Engineer: The target is small ribosomal subunit protein bS6 from unclassified candidate division NC10.

Target sequence: MSGMRSYELIAVYDPALSEEAVEGGIERLRGLIEKGGGQVQEVQKGGKKRLAYEIKKKREGVYVLCRFTATPAALLEVERNLRITESVLRYLSVRVEEPRARRPEGPEKAPVAQATEEAS

Starting minibinder sequence: GEKGLDLVLLEILGQLMPEIGKKDEEGNFIFSKEDFKAMERRAEKVLKKVSKKDLRKLLRHLGYLDRISEEAKELIRRKVEEYLKENQ

The two are predicted to dock like this:
Amino acid sequence: MSGMRSYELIAVYDPALSEEAVEGGIERLRGLIEKGGGQVQEVQKGGKKRLAYEIKKKREGVYVLCRFTATPAALLEVERNLRITESVLRYLSVRVEEPRARRPEGPEKAPVAQATEEAS
Amino acid sequence: GEKGLDLVLLEILGQLMPEIGKKDEEGNFIFSKEDFKAMERRAEKVLKKVSKKDLRKLLRHLGYLDRISEEAKELIRRKVEEYLKENQ
């Protein structure tokens, strides 16, 4: 099994969705993450915002931020779900972890948490 | 803390990044030359909607992002730095 990693995801939903429909989308994402053995750490609803440019002919979108842990495989399932969801205008997920080998550039104090564990 | 992005930074990244369809076997994004061209065009529209304070915060966090190539990070850094210089 692959190890757990920390991810941050933003999804932009169709502005015509009801609040209940957005909540349903969030619950679906939570379910996919948990089914894969991960854990949702935070969900932040950013509300409806004007987009800097049109996406799928929309000039607004409803923003949702999700911070969670998951295996890479579970993340891919979440992304696959978002990609095929018509009401999702855009999504982006990033891993926010610092590889050890990329850190030592100067006389930095690197109080790096070493409690990271890999499964598999 | 020293890691993690906030909502504003993710909003910026979400609008700058192209629609991403290709990933390697570990899930890392693969960017084409067309993706880079799209990122350049989008930057002009996106960065002007972001406070200078948040743009400087983005610059500080770029180095902590994984799944985004160093070339893409450098493009973002360059566009943000150009914007900040022109709007001083």
């Amino acid at each position: 099994m692959s190890g757990m990693r920390s991810y941050e995801l933003i999804a932009v939903y169709d502005p015509a969705l009801s609040e209940e429909a957005v909540e349903g989308g969030i619950e679906r994402l939570r379910g996919l993450i948990e089914k894969g053995g991960g854990q949702v750490q935070e969900v932040q609803k950013g509300g409806k915002k004007r987009l800097a440019y049109e996406i799928k002919k929309k000039r607004e979108g409803v923003y949702v931020l999700c911070r969670f842990t998951a295996t890479p495989a579970a993340l891919l399932e979440v992304e696959r779900n978002l990609r095929i969801t018509e009401s999702v205008l855009r999504y982006l997920s990033v891993r926010v972890e610092e590889p050890r080998a990329r850190r030592p550039e100067g006389p930095e104090k690197a109080p790096v948490a070493q409690a990271t564990e890999e499964a598999s | 803390g020293e890691k993690g992005l906030d909502l504003v930074l993710l909003e910026i990244l979400g609008q700058l990044m192209p629609e991403i369809g290709k990933k390697d076997e570990e899930g890392n994004f693969i960017f084409s030359k067309e993706d880079f061209k799209a990122m350049e065009r989008r930057a002009e529209k996106v960065l002007k909607k972001v406070s200078k304070k948040d743009l400087r915060k983005l610059l500080r966090h770029l180095g902590y992002l994984d799944r985004i190539s160093e070339e893409a990070k450098e493009l973002i850094r360059r566009k943000v730095e150009e914007y900040l210089k022109e709007n001083q």

Analyst: All structures and outcomes here are computed predictions, untested by experiment.

Engineer: The first trial is L13E. Leu13, in the binder's first helix, only grazes target Leu92. Would the mutation change binding?

Analyst: Yes, predicted binding is far weaker, so the start remains the working design. The variant has no reliable placement on the target. So faint a contact hardly explains that, though a charge may be poorly tolerated beside a nonpolar surface, or may unsettle the binder's fold.

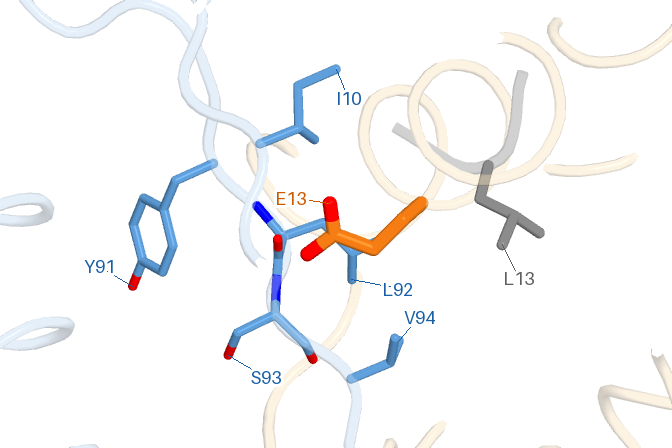
L13E laid onto the earlier pose, with the old side chain gray, the new one orange, and target residues including Ile10, Leu92 and Val94 blue. These views use one predicted model apiece and draw its polar contacts as dashes; the discussion ignores those that don't recur across predictions.

Engineer: Gln15, in the same helix, hydrogen-bonds to target Tyr63 and the Ala52 backbone, and through its own backbone to Tyr53. Is Q15H better, worse or the same?

Analyst: Worse in the prediction, so Gln15 stays. The binding arrangement becomes uncertain. Histidine's rigid ring probably cannot reproduce the hydrogen bonds of glutamine's flexible side chain.

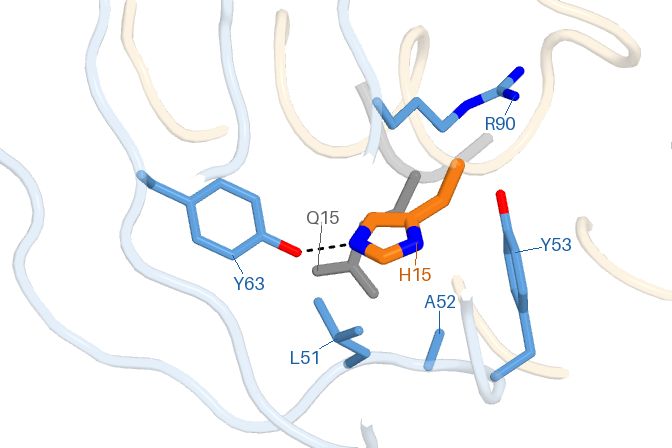
Q15H with target Ala52, Tyr53 and Tyr63.

Engineer: Tyr64, in the binder's third helix, brushes target Arg95, Val96 and Glu97. How do you rate Y64F?

Analyst: Most likely neutral for predicted binding, and it isn't carried forward. Phenylalanine makes the same light contacts, suggesting the hydroxyl contributes little.

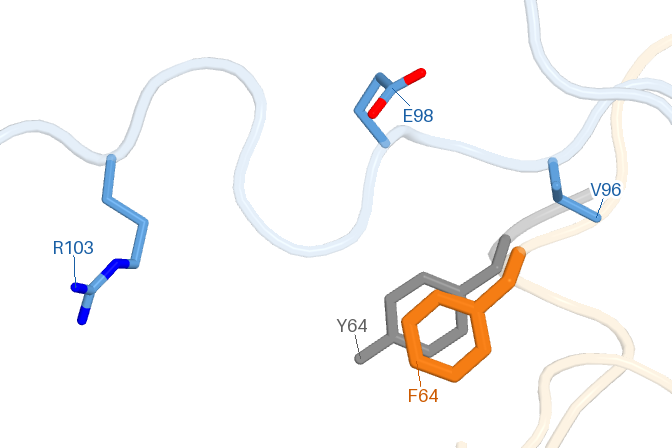
Y64F with target Val96, Glu98 and Arg103.

Engineer: Val46, in the binder's second helix, rests against target Ala52 and Tyr53. V46D: keep or toss?

Analyst: Toss; predicted binding worsens sharply, and no dependable complex emerges. Pressing a carboxylate against a methyl group and an aromatic ring would probably strip away its water without supplying a compensating charge.

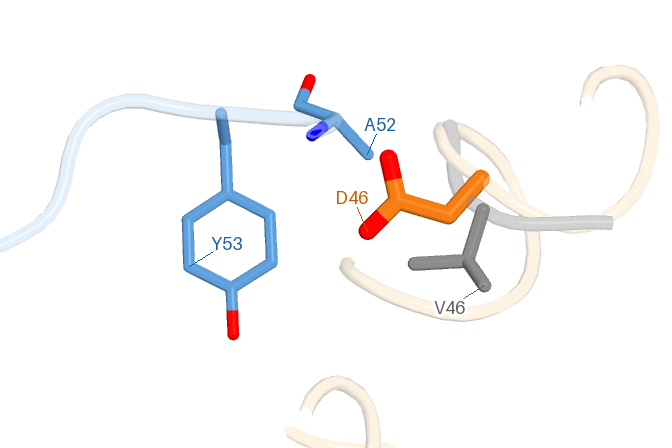
V46D laid onto the earlier pose, beside target Ala52 and Tyr53.

Engineer: Phe29, in a binder loop, lies against target Leu92. Would F29Y bind any differently?

Analyst: Yes, it is predicted to bind more strongly and becomes the working design. Tyr29 retains the Leu92 contact and adds hydrogen bonds to target Glu79 and the Ser93 backbone. These apparently outweigh two losses: binder Leu65's contact with target Val94, and a hydrogen bond from binder Arg67 to target Ser93.

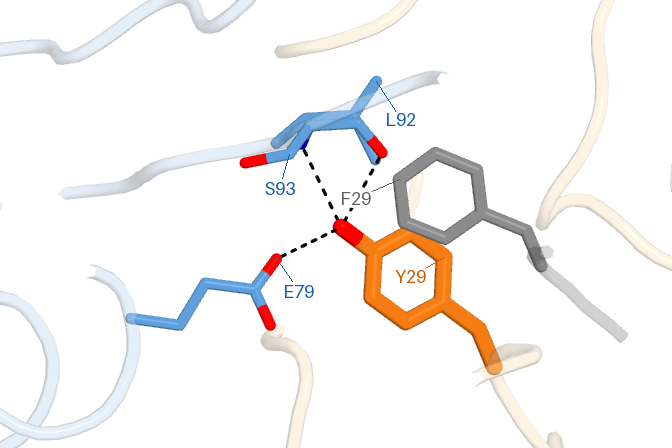
F29Y with target Glu79, Leu92 and Ser93.

Engineer: Binder Tyr64 now shares a backbone-to-backbone hydrogen bond with target Glu97. Is Y64M better, worse or the same as the working design?

Analyst: About the same, as modelled, so Tyr64 stays. Methionine leans on target Val96 and preserves the backbone bond, which presumably needs no particular side chain.

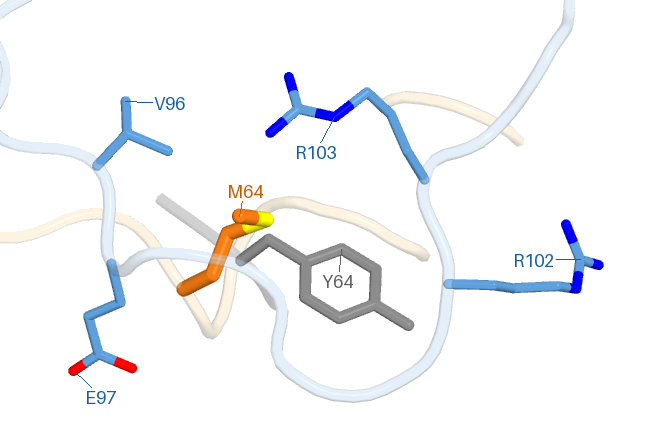
Y64M with target Val96, Glu97, Arg102 and Arg103.

Engineer: Gly14, in the binder's first helix, makes a backbone hydrogen bond to target Arg90. Rate G14V for binding.

Analyst: Strongly beneficial, by the prediction, and it joins the working design. Val14 nestles among target Ile10, Val12, Arg90, Tyr91 and Leu92, although the backbone bond goes and binder Arg67 stops resting on target Arg95. Valine probably fills a largely nonpolar hollow that glycine leaves empty.

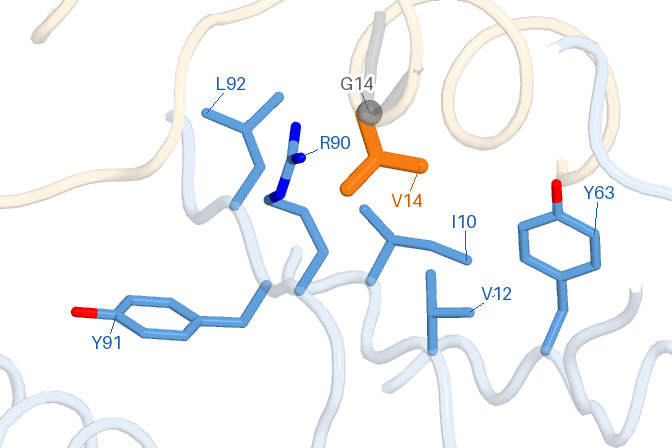
G14V with target Ile10, Val12, Arg90, Tyr91 and Leu92.

Engineer: V14I changes that valine, seated against those target strand residues. Keep or toss?

Analyst: Toss; modelled binding worsens. Isoleucine reaches the same residues and regains the backbone bond to target Arg90, while binder Arg67 loses a contact with target Tyr7. The contacts offer no clear explanation, but the extra carbon may crowd the hollow.

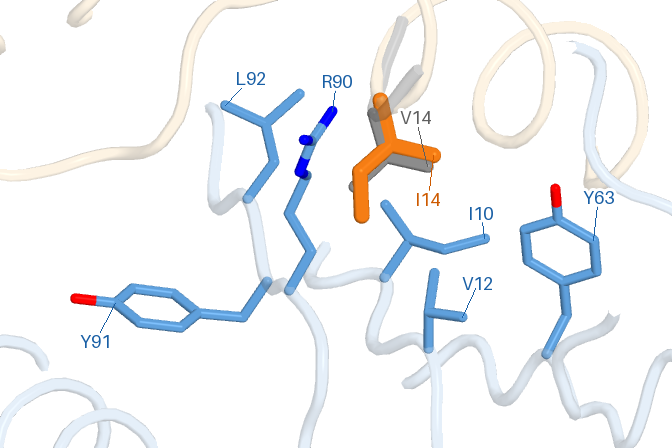
V14I with target Ile10, Val12, Arg90, Tyr91 and Leu92.

Engineer: Next come G21D, R42N and R67N together. Binder loop residue Gly21 skims target Arg83. Arg42, in the second helix, rests on and hydrogen-bonds to target Tyr53, near target Arg90's like charge. Binder loop residue Arg67 contacts target Tyr7 and Leu75, forms a salt bridge with Glu79 and bonds to the Ser93 backbone. Would the trio alter binding?

Analyst: Yes, predicted binding strengthens, and all three are carried forward. Asp21 still only skims Arg83. Asn42 keeps both Tyr53 interactions without the positive charge. Asn67 bonds to the backbones of target Ser93 and Arg95 and lies against Val94 and Arg95.

Binder Lys23 also gains a hydrogen bond to target Ser93, as do binder Glu26 and Asn28 to target Arg95. Binder Tyr29 loses its bond to target Glu79, and binder Ile20 and Ile68 leave target Tyr91 and Val94, respectively. Reduced repulsion and a better loop fit are plausible reasons, but no single mutation can take the credit.

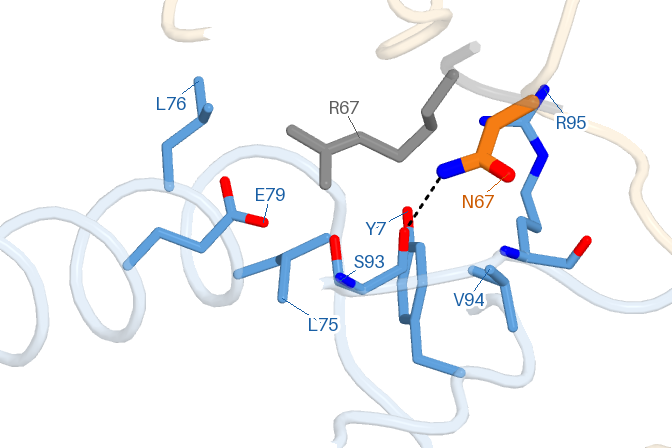
R67N with target Tyr7, Leu75, Glu79, Ser93, Val94 and Arg95.

Engineer: M17E, L65Q and D66N all fall in binder loops. Met17 lies on target Leu92, with a backbone bond to Arg90. Leu65 meets target Val94. Asp66 holds target Arg95 through packing, a salt bridge and a backbone-to-backbone bond. Is the combination better, worse or the same?

Analyst: Far worse in the prediction, so it is dropped. Glu17 only grazes target Arg90 and Leu92, and Asn66 only grazes target Arg95 and Glu97. Gln65 still meets Val94, and binder Val14 gains a backbone bond to target Arg90. Loosening two loop anchors probably does the damage, though the mutations' shares can't be separated.

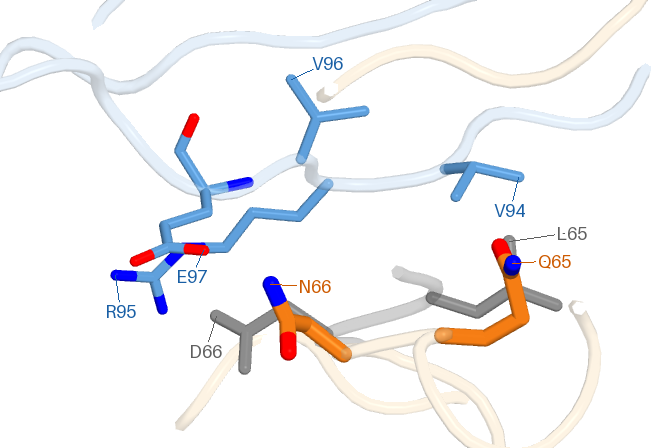
D66N and L65Q with target Val94, Arg95, Val96 and Glu97.

Engineer: How do you rate M17W alone, replacing the methionine that touches target Leu92 and bonds to Arg90?

Analyst: Most likely harmful to predicted binding, so Met17 stays. Tryptophan still covers Leu92 but lacks the backbone bond. Binder Glu19 gains packing and a salt bridge with target Arg90, and binder Glu11 reaches target Ile10, evidently without making up the difference. The bulky ring may displace the loop.

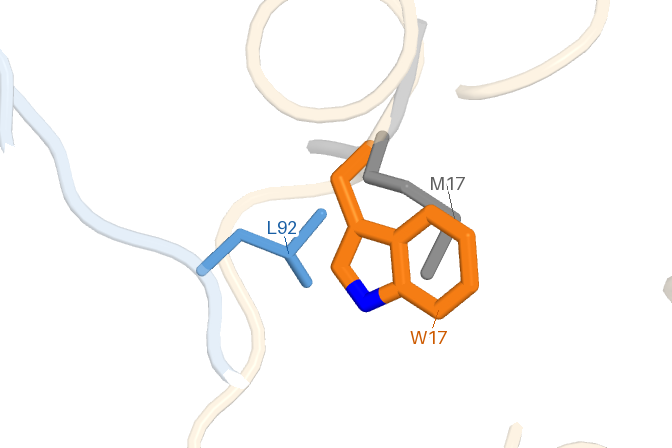
M17W with target Leu92.

Engineer: Now L5H, Y29D and G63L. Binder loop residue Leu5 bonds through its backbone to target Glu8 and Arg67. Tyr29 rests on target Leu92 and hydrogen-bonds to Ser93. Gly63, in the third helix, brushes target Glu97. Keep or toss?

Analyst: Toss; binding is expected to weaken. His5 bonds to target Glu8 through backbone and side chain, but neither Asp29 nor Leu63 maintains a target contact. Binder Lys23 loses its bond to target Ser93, while binder Leu10 and Glu11 gain contacts with target Glu8 and Ile10, respectively. Losing the ring at position 29 is a likely cause, though it isn't isolated here.

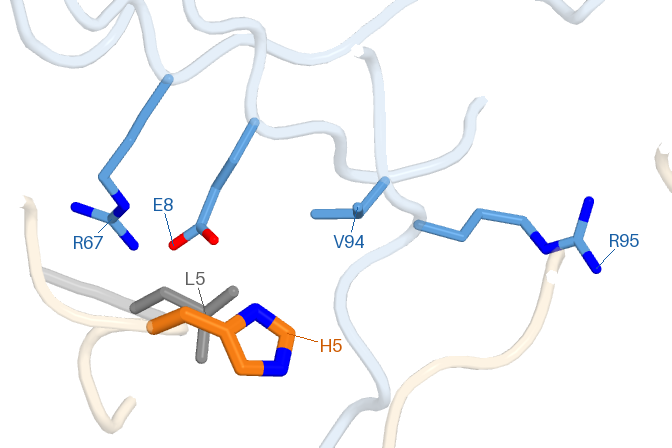
L5H with target Glu8, Arg67, Val94 and Arg95.

Engineer: Glu2, in the binder's opening loop, has no lasting contact with the target. Would E2Y make a difference to binding?

Analyst: No, essentially none is predicted, and Glu2 stays. Tyr2 settles against target Val96, and binder Asp66 gains a salt bridge with target Arg5. Pinning down a flexible chain end may cost about as much as these contacts return.

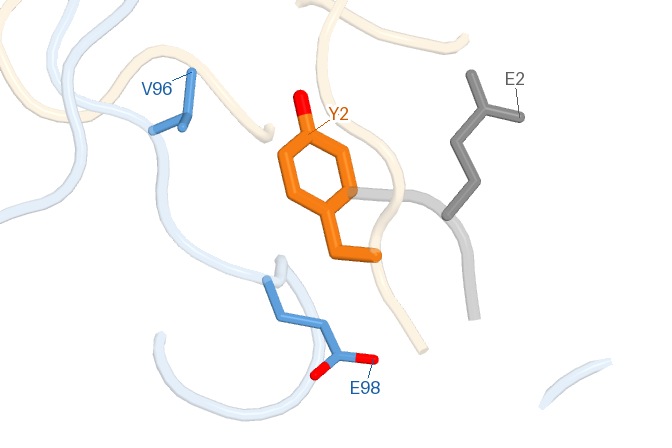
E2Y with target Val96 and Glu98, the old binder laid onto the new pose.

Engineer: Binder Asn42 sits against target Tyr53 and hydrogen-bonds to it. Is N42H better, worse or the same?

Analyst: About the same, as computed, so Asn42 remains. Histidine preserves both interactions, suggesting that either polar, largely uncharged side chain suits this spot.

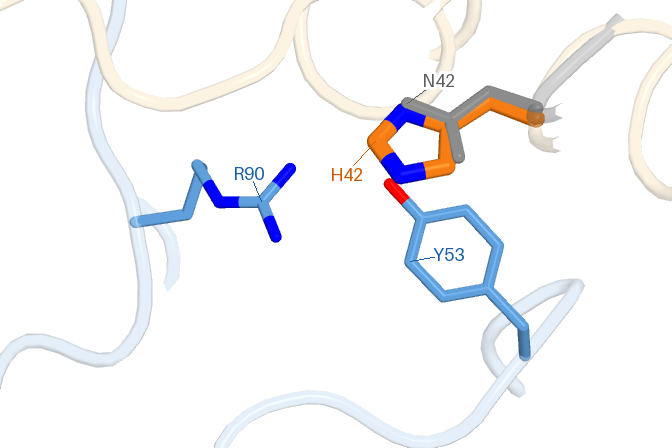
N42H with target Tyr53 and Arg90.

Engineer: Rate L5I, at the binder leucine whose backbone bonds to target Glu8 and Arg67.

Analyst: Most likely neutral, by the prediction, and it isn't adopted. Ile5 makes only glancing contact with target Glu8, Arg67 and Val96, so those backbone bonds seem to matter little.

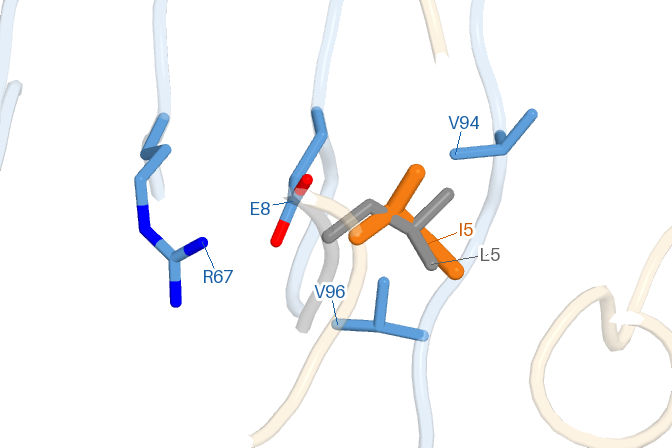
L5I with target Glu8, Arg67, Val94 and Val96.

Engineer: Take L5K, Y64K and D66Q together. Binder Leu5 has those same backbone bonds, Tyr64 bonds to the target's Glu97 backbone and leans on Pro99, and Asp66 has its salt bridge, packing and backbone bond with target Arg95. Keep or toss?

Analyst: Either; predicted binding is essentially unaffected, and the working design stands. Lys5 makes no stable contact, and Lys64 just skims target Arg95, Val96 and Glu97. Gln66 keeps the packing and backbone bond, with a hydrogen bond replacing the salt bridge, while binder Glu26 and Asn28 lose their bonds to target Arg95. The charge at position 66 may be dispensable while that backbone pairing holds.

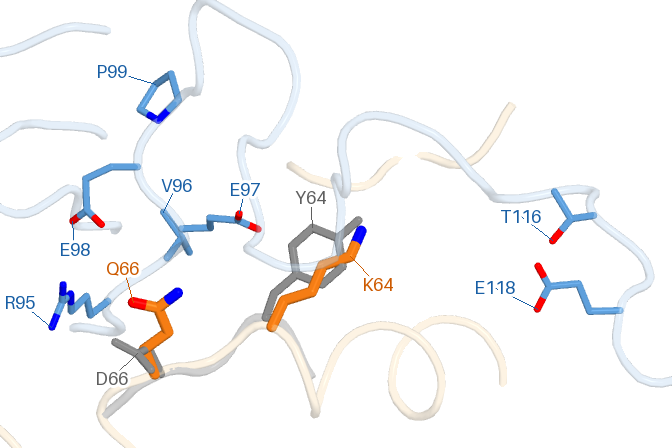
D66Q and Y64K with target Arg95, Val96, Glu97 and Pro99.

Engineer: What about E2R, V14A and G27L? Binder Glu2 has no steady partner, Val14 sits among target Ile10, Val12, Arg90, Tyr91 and Leu92, and binder loop residue Gly27 grazes target Arg95. Would this variant bind differently?

Analyst: No, modelled binding is about the same, so it isn't carried forward. Arg2 finds no lasting partner, Ala14 makes only a backbone bond to target Arg90, and binder Lys23 loses its bond to target Ser93. Leu27, however, lies against target Pro72, Leu75 and Leu76. That new nonpolar contact may offset the packing lost at position 14, but neither effect is isolated.

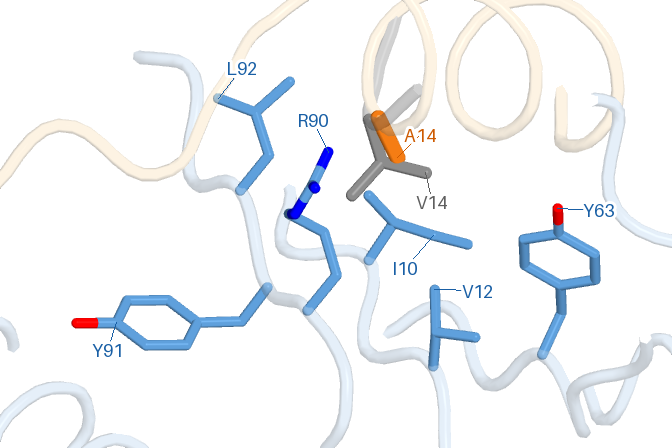
V14A with target Ile10, Val12, Arg90, Tyr91 and Leu92.

Engineer: Which design ranks best overall?

Analyst: The one carrying G14V, G21D, F29Y, R42N and R67N, predicted to bind far better than the start, with a confidently modelled interface.

Its sequence: GEKGLDLVLLEILVQLMPEIDKKDEEGNYIFSKEDFKAMERNAEKVLKKVSKKDLRKLLRHLGYLDNISEEAKELIRRKVEEYLKENQ

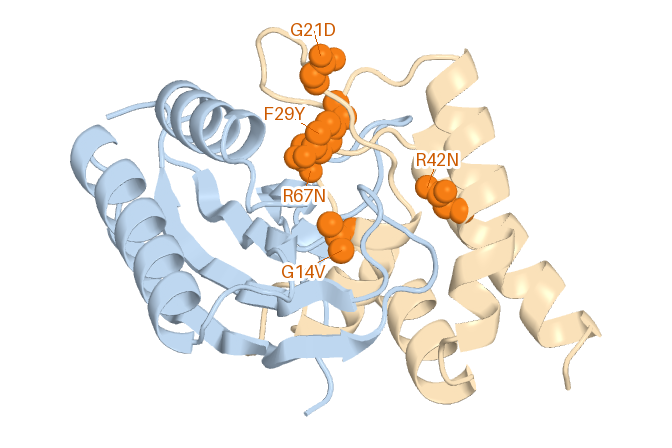
The whole final complex, with the target pale blue, the binder pale orange and side chains that differ from the start as orange spheres.

Engineer: What does this target want from a binder?

Analyst: The predictions favor a snug nonpolar fit against the target's strands around Ile10, Val12 and Leu92. At binder position 14, valine does better than glycine or isoleucine. Target Leu92 is also well served by a flexible methionine at binder position 17 and a tyrosine at 29, whose hydroxyl can reach target Ser93.

At the target's Ala52–Tyr53 loop, they favor binder Gln15 for hydrogen bonding, Val46 for nonpolar contact, and asparagine or histidine at 42. Along target Ser93 to Arg95, they favor hydrogen bonds to the backbone, supplied by binder Asn67 and by aspartate or glutamine at 66, though that evidence comes from combined mutations. Binder positions 2, 5 and 64 appear tolerant.

They argue against negative charges at binder positions 13 and 46, histidine at 15, and extra bulk beyond Val14 or Met17. Acidic residues at 17 and 29 are also suspect, although they appear only alongside other mutations.